The starting design is a helical minibinder that lays its second helix, the following loop and the start of its third helix against a mostly helical face of its target, an actinomycete DUF2470 domain-containing protein.

Target: MEQEPFTPDVVEAIARHMNDDHAEDSVLIVRALGGQPEATAAVLTGLDADGVDFSVEVEGRTVPVRIPWSRRLTERSQVRVEVVRMYDEARKALGLPPREQNRSH

Starting design: FLLSPRELARQVLKIYKKIKKIKNSLSIEELRIIVKQFLEKMFLSSLLISDEMLDKYLELLKNAKSKKEIMKVASEFVDEVVKIAKKNQ

Predicted structure:
């Protein structure tokens, strides 16, 4: 166990960013990677070095969903990369075209 | 998920202008919180903003003692981000 991976402050900043700006992308992620293909909403509720937690709306119910990172993370900059990877993986699993190279998204 | 360099420059300027409009209606601590959230949002929106750059401006913000100093931290962050964004277009 080296340094503390994520403080509550860091978790809050990431959750705010995802929920305010990327809520629709979170729905794709939980549909494809979180086992909730009928999800209509997803709220990031927390994360740690090993994965991310969502509260997911499915057919009028709220279901907790946890999705592991591809590897254990040690710094907040890695979260940016992992979320993009999860989004790209979700698009592939759903049969959507890959996002365009160098595209902001 | 991540902003292009062009969109990063647009967003950082857009949000900064909004903060400038409301700064006088906020307490010092409210403004500090809003600027902190601005720094964090832009960092999370782009790989062009490094951990080291974010930590630099968070430390400057923590040490700012007035609304004027807080806004100076925000404006310097904006200038550096715009410069980096232009280099990477």
């Amino acid at each position: 166990m080296e340094q503390e991976p994520f403080t509550p402050d860091v978790v809050e900043a990431i959750a705010r960013h995802m929920n305010d700006d990327h809520a629709e992308d979170s729905v794709l992620i939980v549909r494809a990677l979180g086992g909730q293909p009928e999800a209509t909403a997803a709220v990031l509720t927390g994360l740690d070095a090993d994965g991310v937690d969502f509260s997911v709306e499915v057919e009028g119910r709220t279901v907790p969903v946890r999705i592991p990172w591809s590897r254990r993370l040690t710094e907040r900059s890695q979260v940016r990369v992992e979320v993009v990877r999860m989004y790209d993986e979700a698009r592939k699993a759903l049969g959507l075209p890959p996002r365009e190279q160098n595209r902001s998204h | 998920f991540l902003l292009s360099p062009r969109e990063l420059a647009r967003q950082v300027l857009k949000i900064y202008k909004k903060i400038k409009k409301i700064k006088n209606s906020l307490s010092i601590e409210e403004l500090r919180i809003i600027v902190k959230q601005f720094l964090e949002k832009m960092f999370l929106s782009s790989l062009l903003i490094s951990d080291e750059m974010l930590d630099k401006y968070l430390e400057l913000l923590k040490n700012a003692k007035s609304k004027k100093e807080i806004m100076k931290v925000a404006s310097e962050f904006v200038d550096e981000v715009v410069k980096i964004a232009k280099k990477n277009q």

The binder's F1 rests in a largely hydrophobic patch of the target, while its F43 and L44 anchor the second helix. Salt bridges join binder K36, K41 and D55 to target D9, D21 and R76, respectively. Nothing was assayed: all structures and effects on binding are a model's predictions. Each candidate is compared with the template, the best design so far, and substituted positions always belong to the binder.

The first candidate changes K to S at position 41 and D to W at position 55, and is predicted to be very harmful. The old side chains, on the second and third helices, pair with target D21 and R76. Neither replacement carries a charge to sustain those salt bridges, and the binder has no reliable placement.

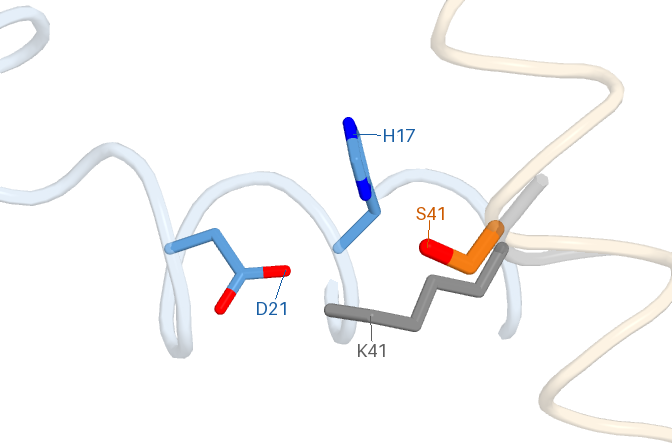
K to S at position 41 near target H17 and D21, with the old side chain gray, the new one orange and target residues blue. In every panel, a dashed line is a polar contact in that particular model; the discussion ignores those that don't recur across predictions.

With L to R at position 3 and S to N at position 4, predicted affinity is lower. Neither loop position holds a steady target contact, before or after. Binder L44 gains a backbone hydrogen bond to target H17, but F1 loses target D25 and Y87, suggesting that these neighbors help position the terminus.

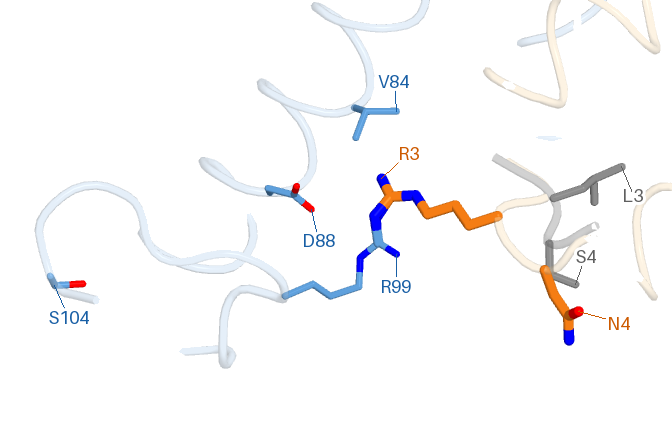
L to R at position 3 and S to N at position 4, with target V84, D88, R99 and S104.

Changing F to M at position 1 and K to N at position 41 is predicted to be helpful. Flexible, nonpolar methionine keeps the ring's target partners: M18, H22, D25, V83, V84 and Y87. Asparagine gives up the salt bridge and only grazes target R16, H17 and D21, so the contacts do not explain the gain. This candidate becomes the template.

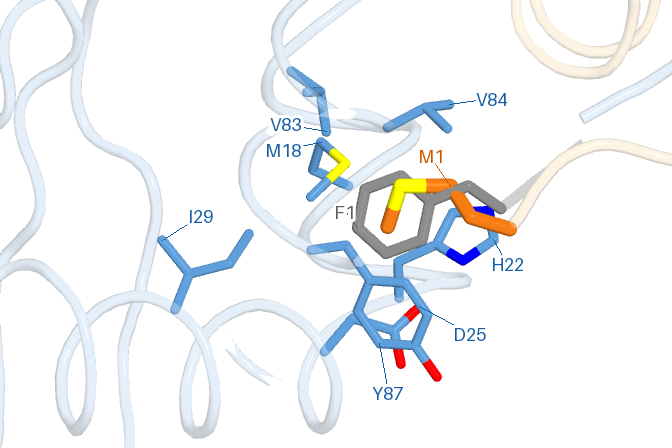
F to M at position 1 among target M18, H22, D25, V83, V84 and Y87.

Next come L to F at position 2 and Q to K at position 11, and the modelled interface deteriorates sharply. The ring adds target R80 to leucine's contact with V84, while binder L47 loses R80, perhaps through competition. Position 11, in the first helix, makes no lasting contact either way.

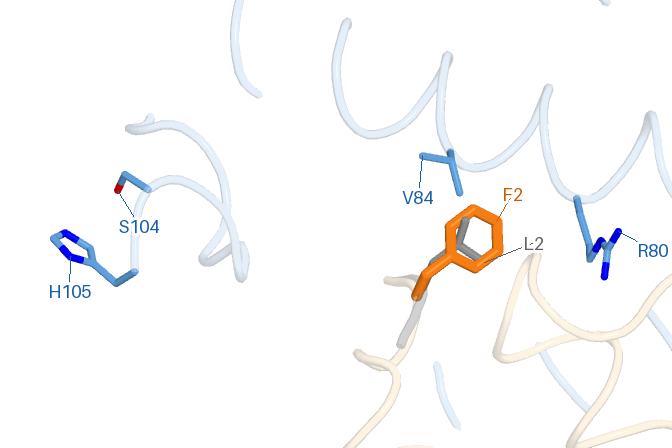
L to F at position 2, with target R80 and V84.

Substituting L to S at position 2 and F to S at position 43 is predicted to destabilize the complex severely. In the template, L2 covers target V84 and F43 lies against target R76, S77 and R80. Small, polar serines probably cannot replace that buried surface, and the binding mode becomes uncertain.

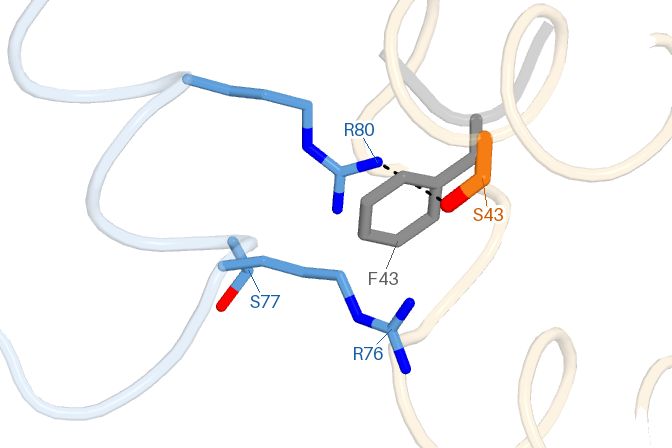
F to S at position 43, with target R76, S77 and R80.

Predicted affinity rises with Q to R at position 37 and L to P at position 47. Arginine, on the second helix, still leans against target R16 despite their like charges. Proline largely withdraws from leucine's target partners R80 and V81, while binder L2 gains R80. Proline may stiffen the loop, but neither substitution is tested alone. Both enter the template.

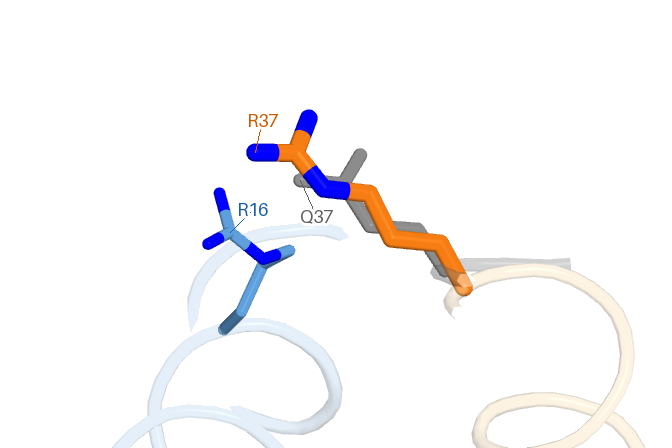
Q to R at position 37 beside target R16.

The pairing of S to P at position 27 and E to D at position 40 is predicted to stabilize the complex. Loop position 27 stays clear of the target. The shorter acid at 40 keeps its contact with target A13 but no longer lies close to target D9, plausibly easing repulsion. Both are carried forward.

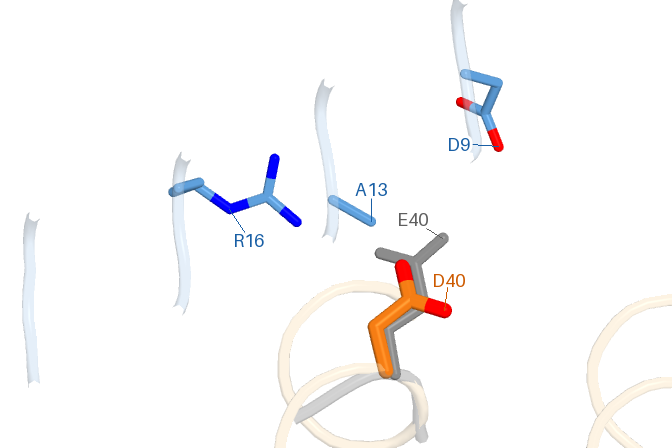
E to D at position 40, with target D9, A13 and R16.

For L to P at position 44 and D to E at position 55, predicted affinity falls steeply. L44 normally nestles against target I14 and H17, and proline could both lose that fit and distort the second helix. Glutamate keeps the charge that pairs with target R76 but lengthens its reach. No dependable arrangement emerges.

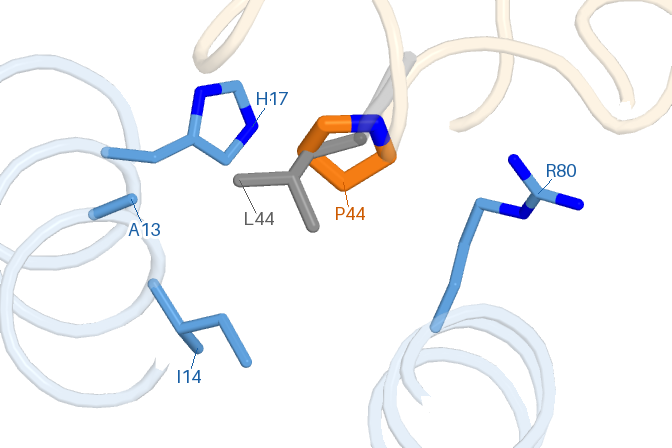
L to P at position 44, laid onto the template's pose, with target A13, I14, H17 and R80.

Combining L to F at position 2 with L to H at position 54 is predicted to do great harm. The ring keeps leucine's target partners, R80 and V84. On the third helix, histidine trades nonpolar contact with target R76 for a hydrogen bond, and binder D51 loses its salt bridge to that arginine, which may be a poor exchange.

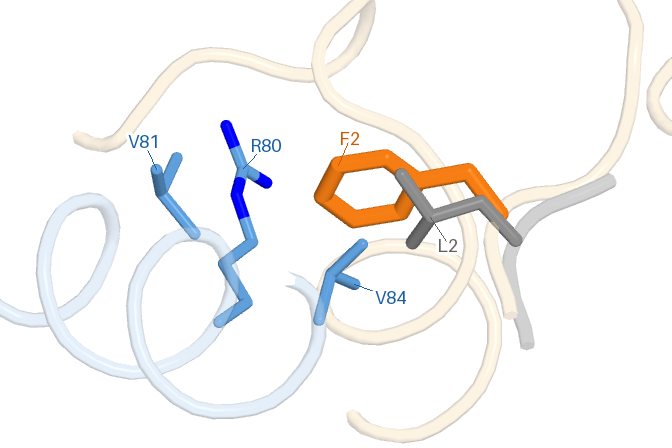
L to F at position 2, with target R80, V81 and V84.

The modelled interface deteriorates greatly with F to W at position 43 and I to L at position 49. Both original residues hydrogen-bond to target R80 through the backbone. A larger ring or a differently branched loop residue might upset that geometry, though the model cannot place this candidate reliably enough to tell.

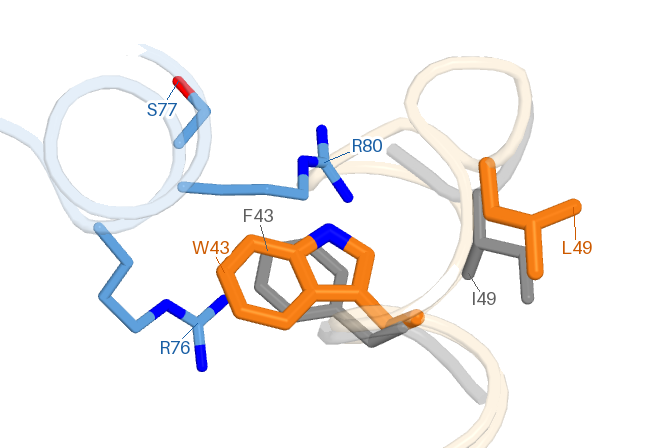
F to W at position 43 and I to L at position 49, with target R76, S77 and R80.

Changing D to I at position 40 and L to V at position 44 is predicted to be strongly destabilizing. The template's residues meet target A13, I14 and H17. Both replacements branch close to the backbone, which may fit poorly between the facing helices, and the docking becomes uncertain.

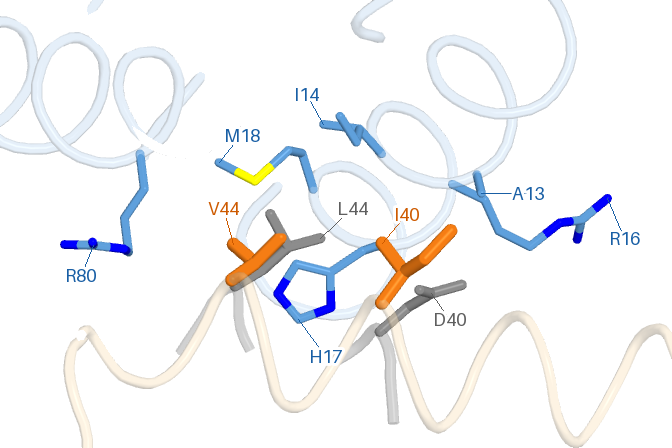
D to I at position 40 and L to V at position 44, with target A13, I14, R16 and H17.

With N to F at position 41 and D to E at position 55, predicted affinity is much lower. By now N41 hydrogen-bonds to target H17, which a phenyl ring cannot do, and the longer acid may misalign the salt bridge to target R76. The model settles on no clear complex.

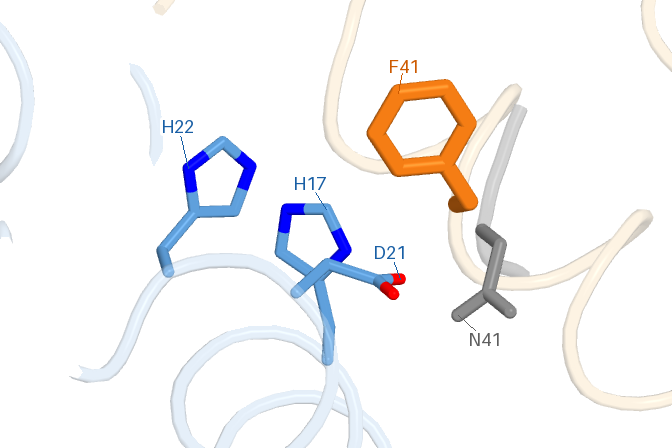
N to F at position 41, with target H17, D21 and H22.

Substituting K to Y at position 36 and D to H at position 51 is predicted to be highly damaging. K36 pairs with target D9, while D51 pairs with target R76 and hydrogen-bonds to target S77. Removing both charges probably loosens separate ends of the interface, and the binder's position is left unresolved.

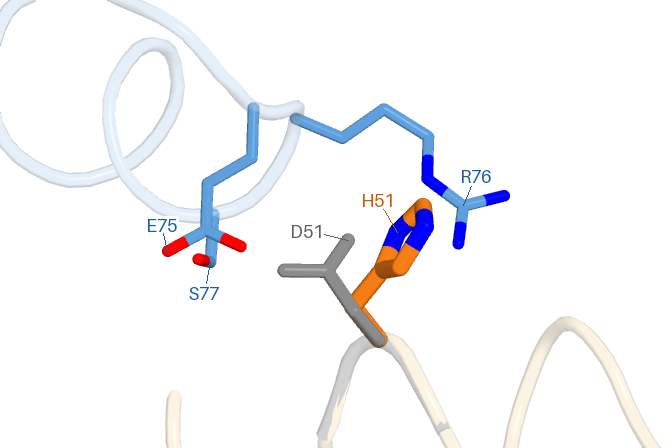
D to H at position 51, laid onto the template's pose, with target E75, R76 and S77.

Another candidate carries E to V at position 7 and L to S at position 44, and its modelled interface is far poorer. E7, in the first helix, only brushes target R103. Losing leucine's hydrophobic contact with target I14 and H17 therefore seems the likelier reason that no trustworthy placement is found.

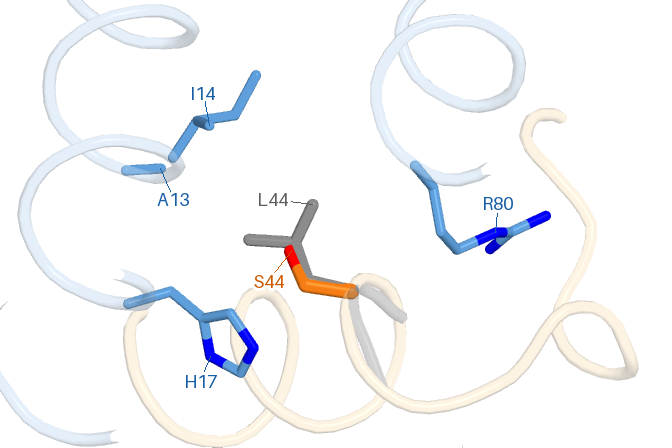
L to S at position 44, laid onto the template's pose, with target A13, I14, H17 and R80.

L to F at position 2, together with R to E at position 10, is predicted to be harmful. The ring again meets target R80 and V84, and position 10 remains out of steady contact. Binder D51 loses its hydrogen bond to the backbone of target S77, a distant effect with no evident cause.

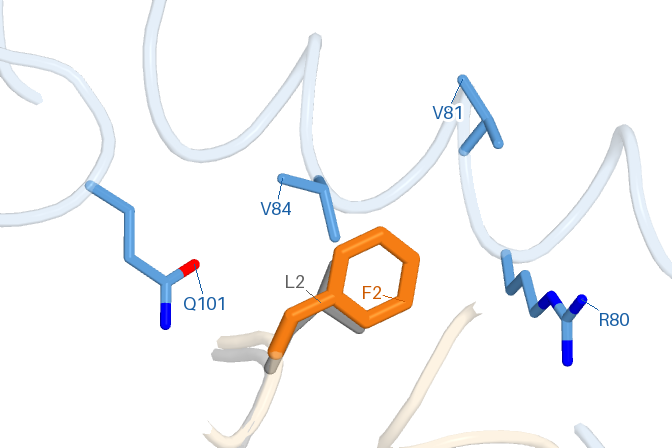
L to F at position 2, with target R80, V81, V84 and Q101.

Predicted affinity drops sharply with L to V at position 44 and L to N at position 54. Valine may be too short to reach target I14 and H17, and asparagine offers little nonpolar surface to target R76. The binder again lacks a credible placement.

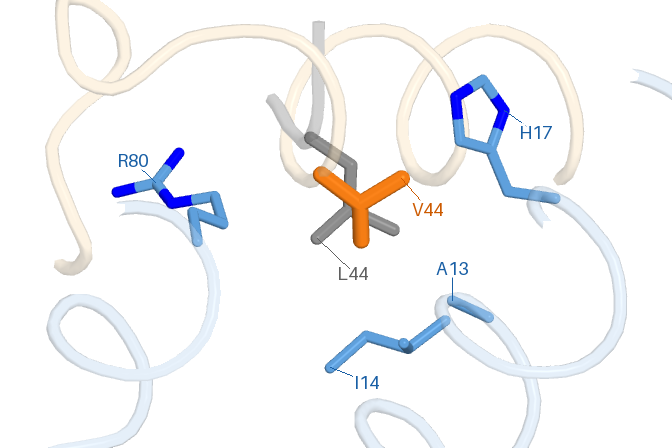
L to V at position 44, with target A13, I14, H17 and R80.

The best design overall is the template completed by the seventh candidate, with M1, P27, R37, D40, N41 and P47. It is predicted to be far better than the start, and its interface is modelled with confidence.

Final design: MLLSPRELARQVLKIYKKIKKIKNSLPIEELRIIVKRFLDNMFLSSPLISDEMLDKYLELLKNAKSKKEIMKVASEFVDEVVKIAKKNQ

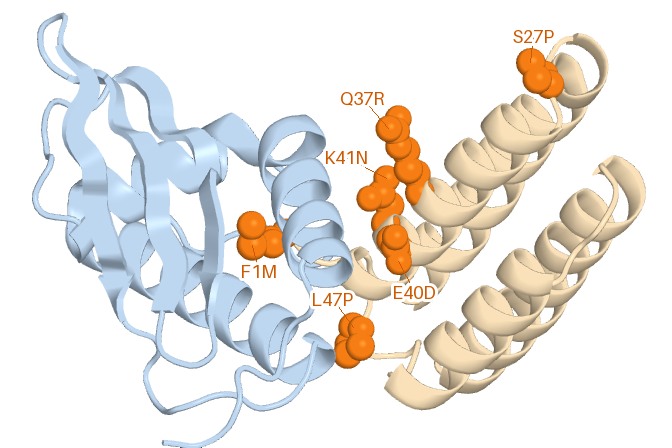
The whole final complex, with the target pale blue, the binder pale orange and side chains that differ from the start as orange spheres.

For this target, the predictions favor nonpolar anchors of the right size: binder M1 in the patch around target M18, V83, V84 and Y87, L2 beside target R80 and V84, F43 across target R76, S77 and R80, L44 against target I14 and H17, and L54 along target R76. Around them, the favored design places K36 opposite target D9, a short acid at 40, N41 toward target H17, and aspartates at 51 and 55 beside target R76. The backbone at binder positions 43, 46 and 49 holds target R80.

The predictions disfavor shrinking L44 or replacing it with proline, resizing F43, putting phenylalanine at 2 or a polar residue at 54, and altering the aspartates that meet target R76. Because every candidate carries paired substitutions, these preferences are inferences, firmest where a pattern recurs, as it does for leucine at positions 2 and 44.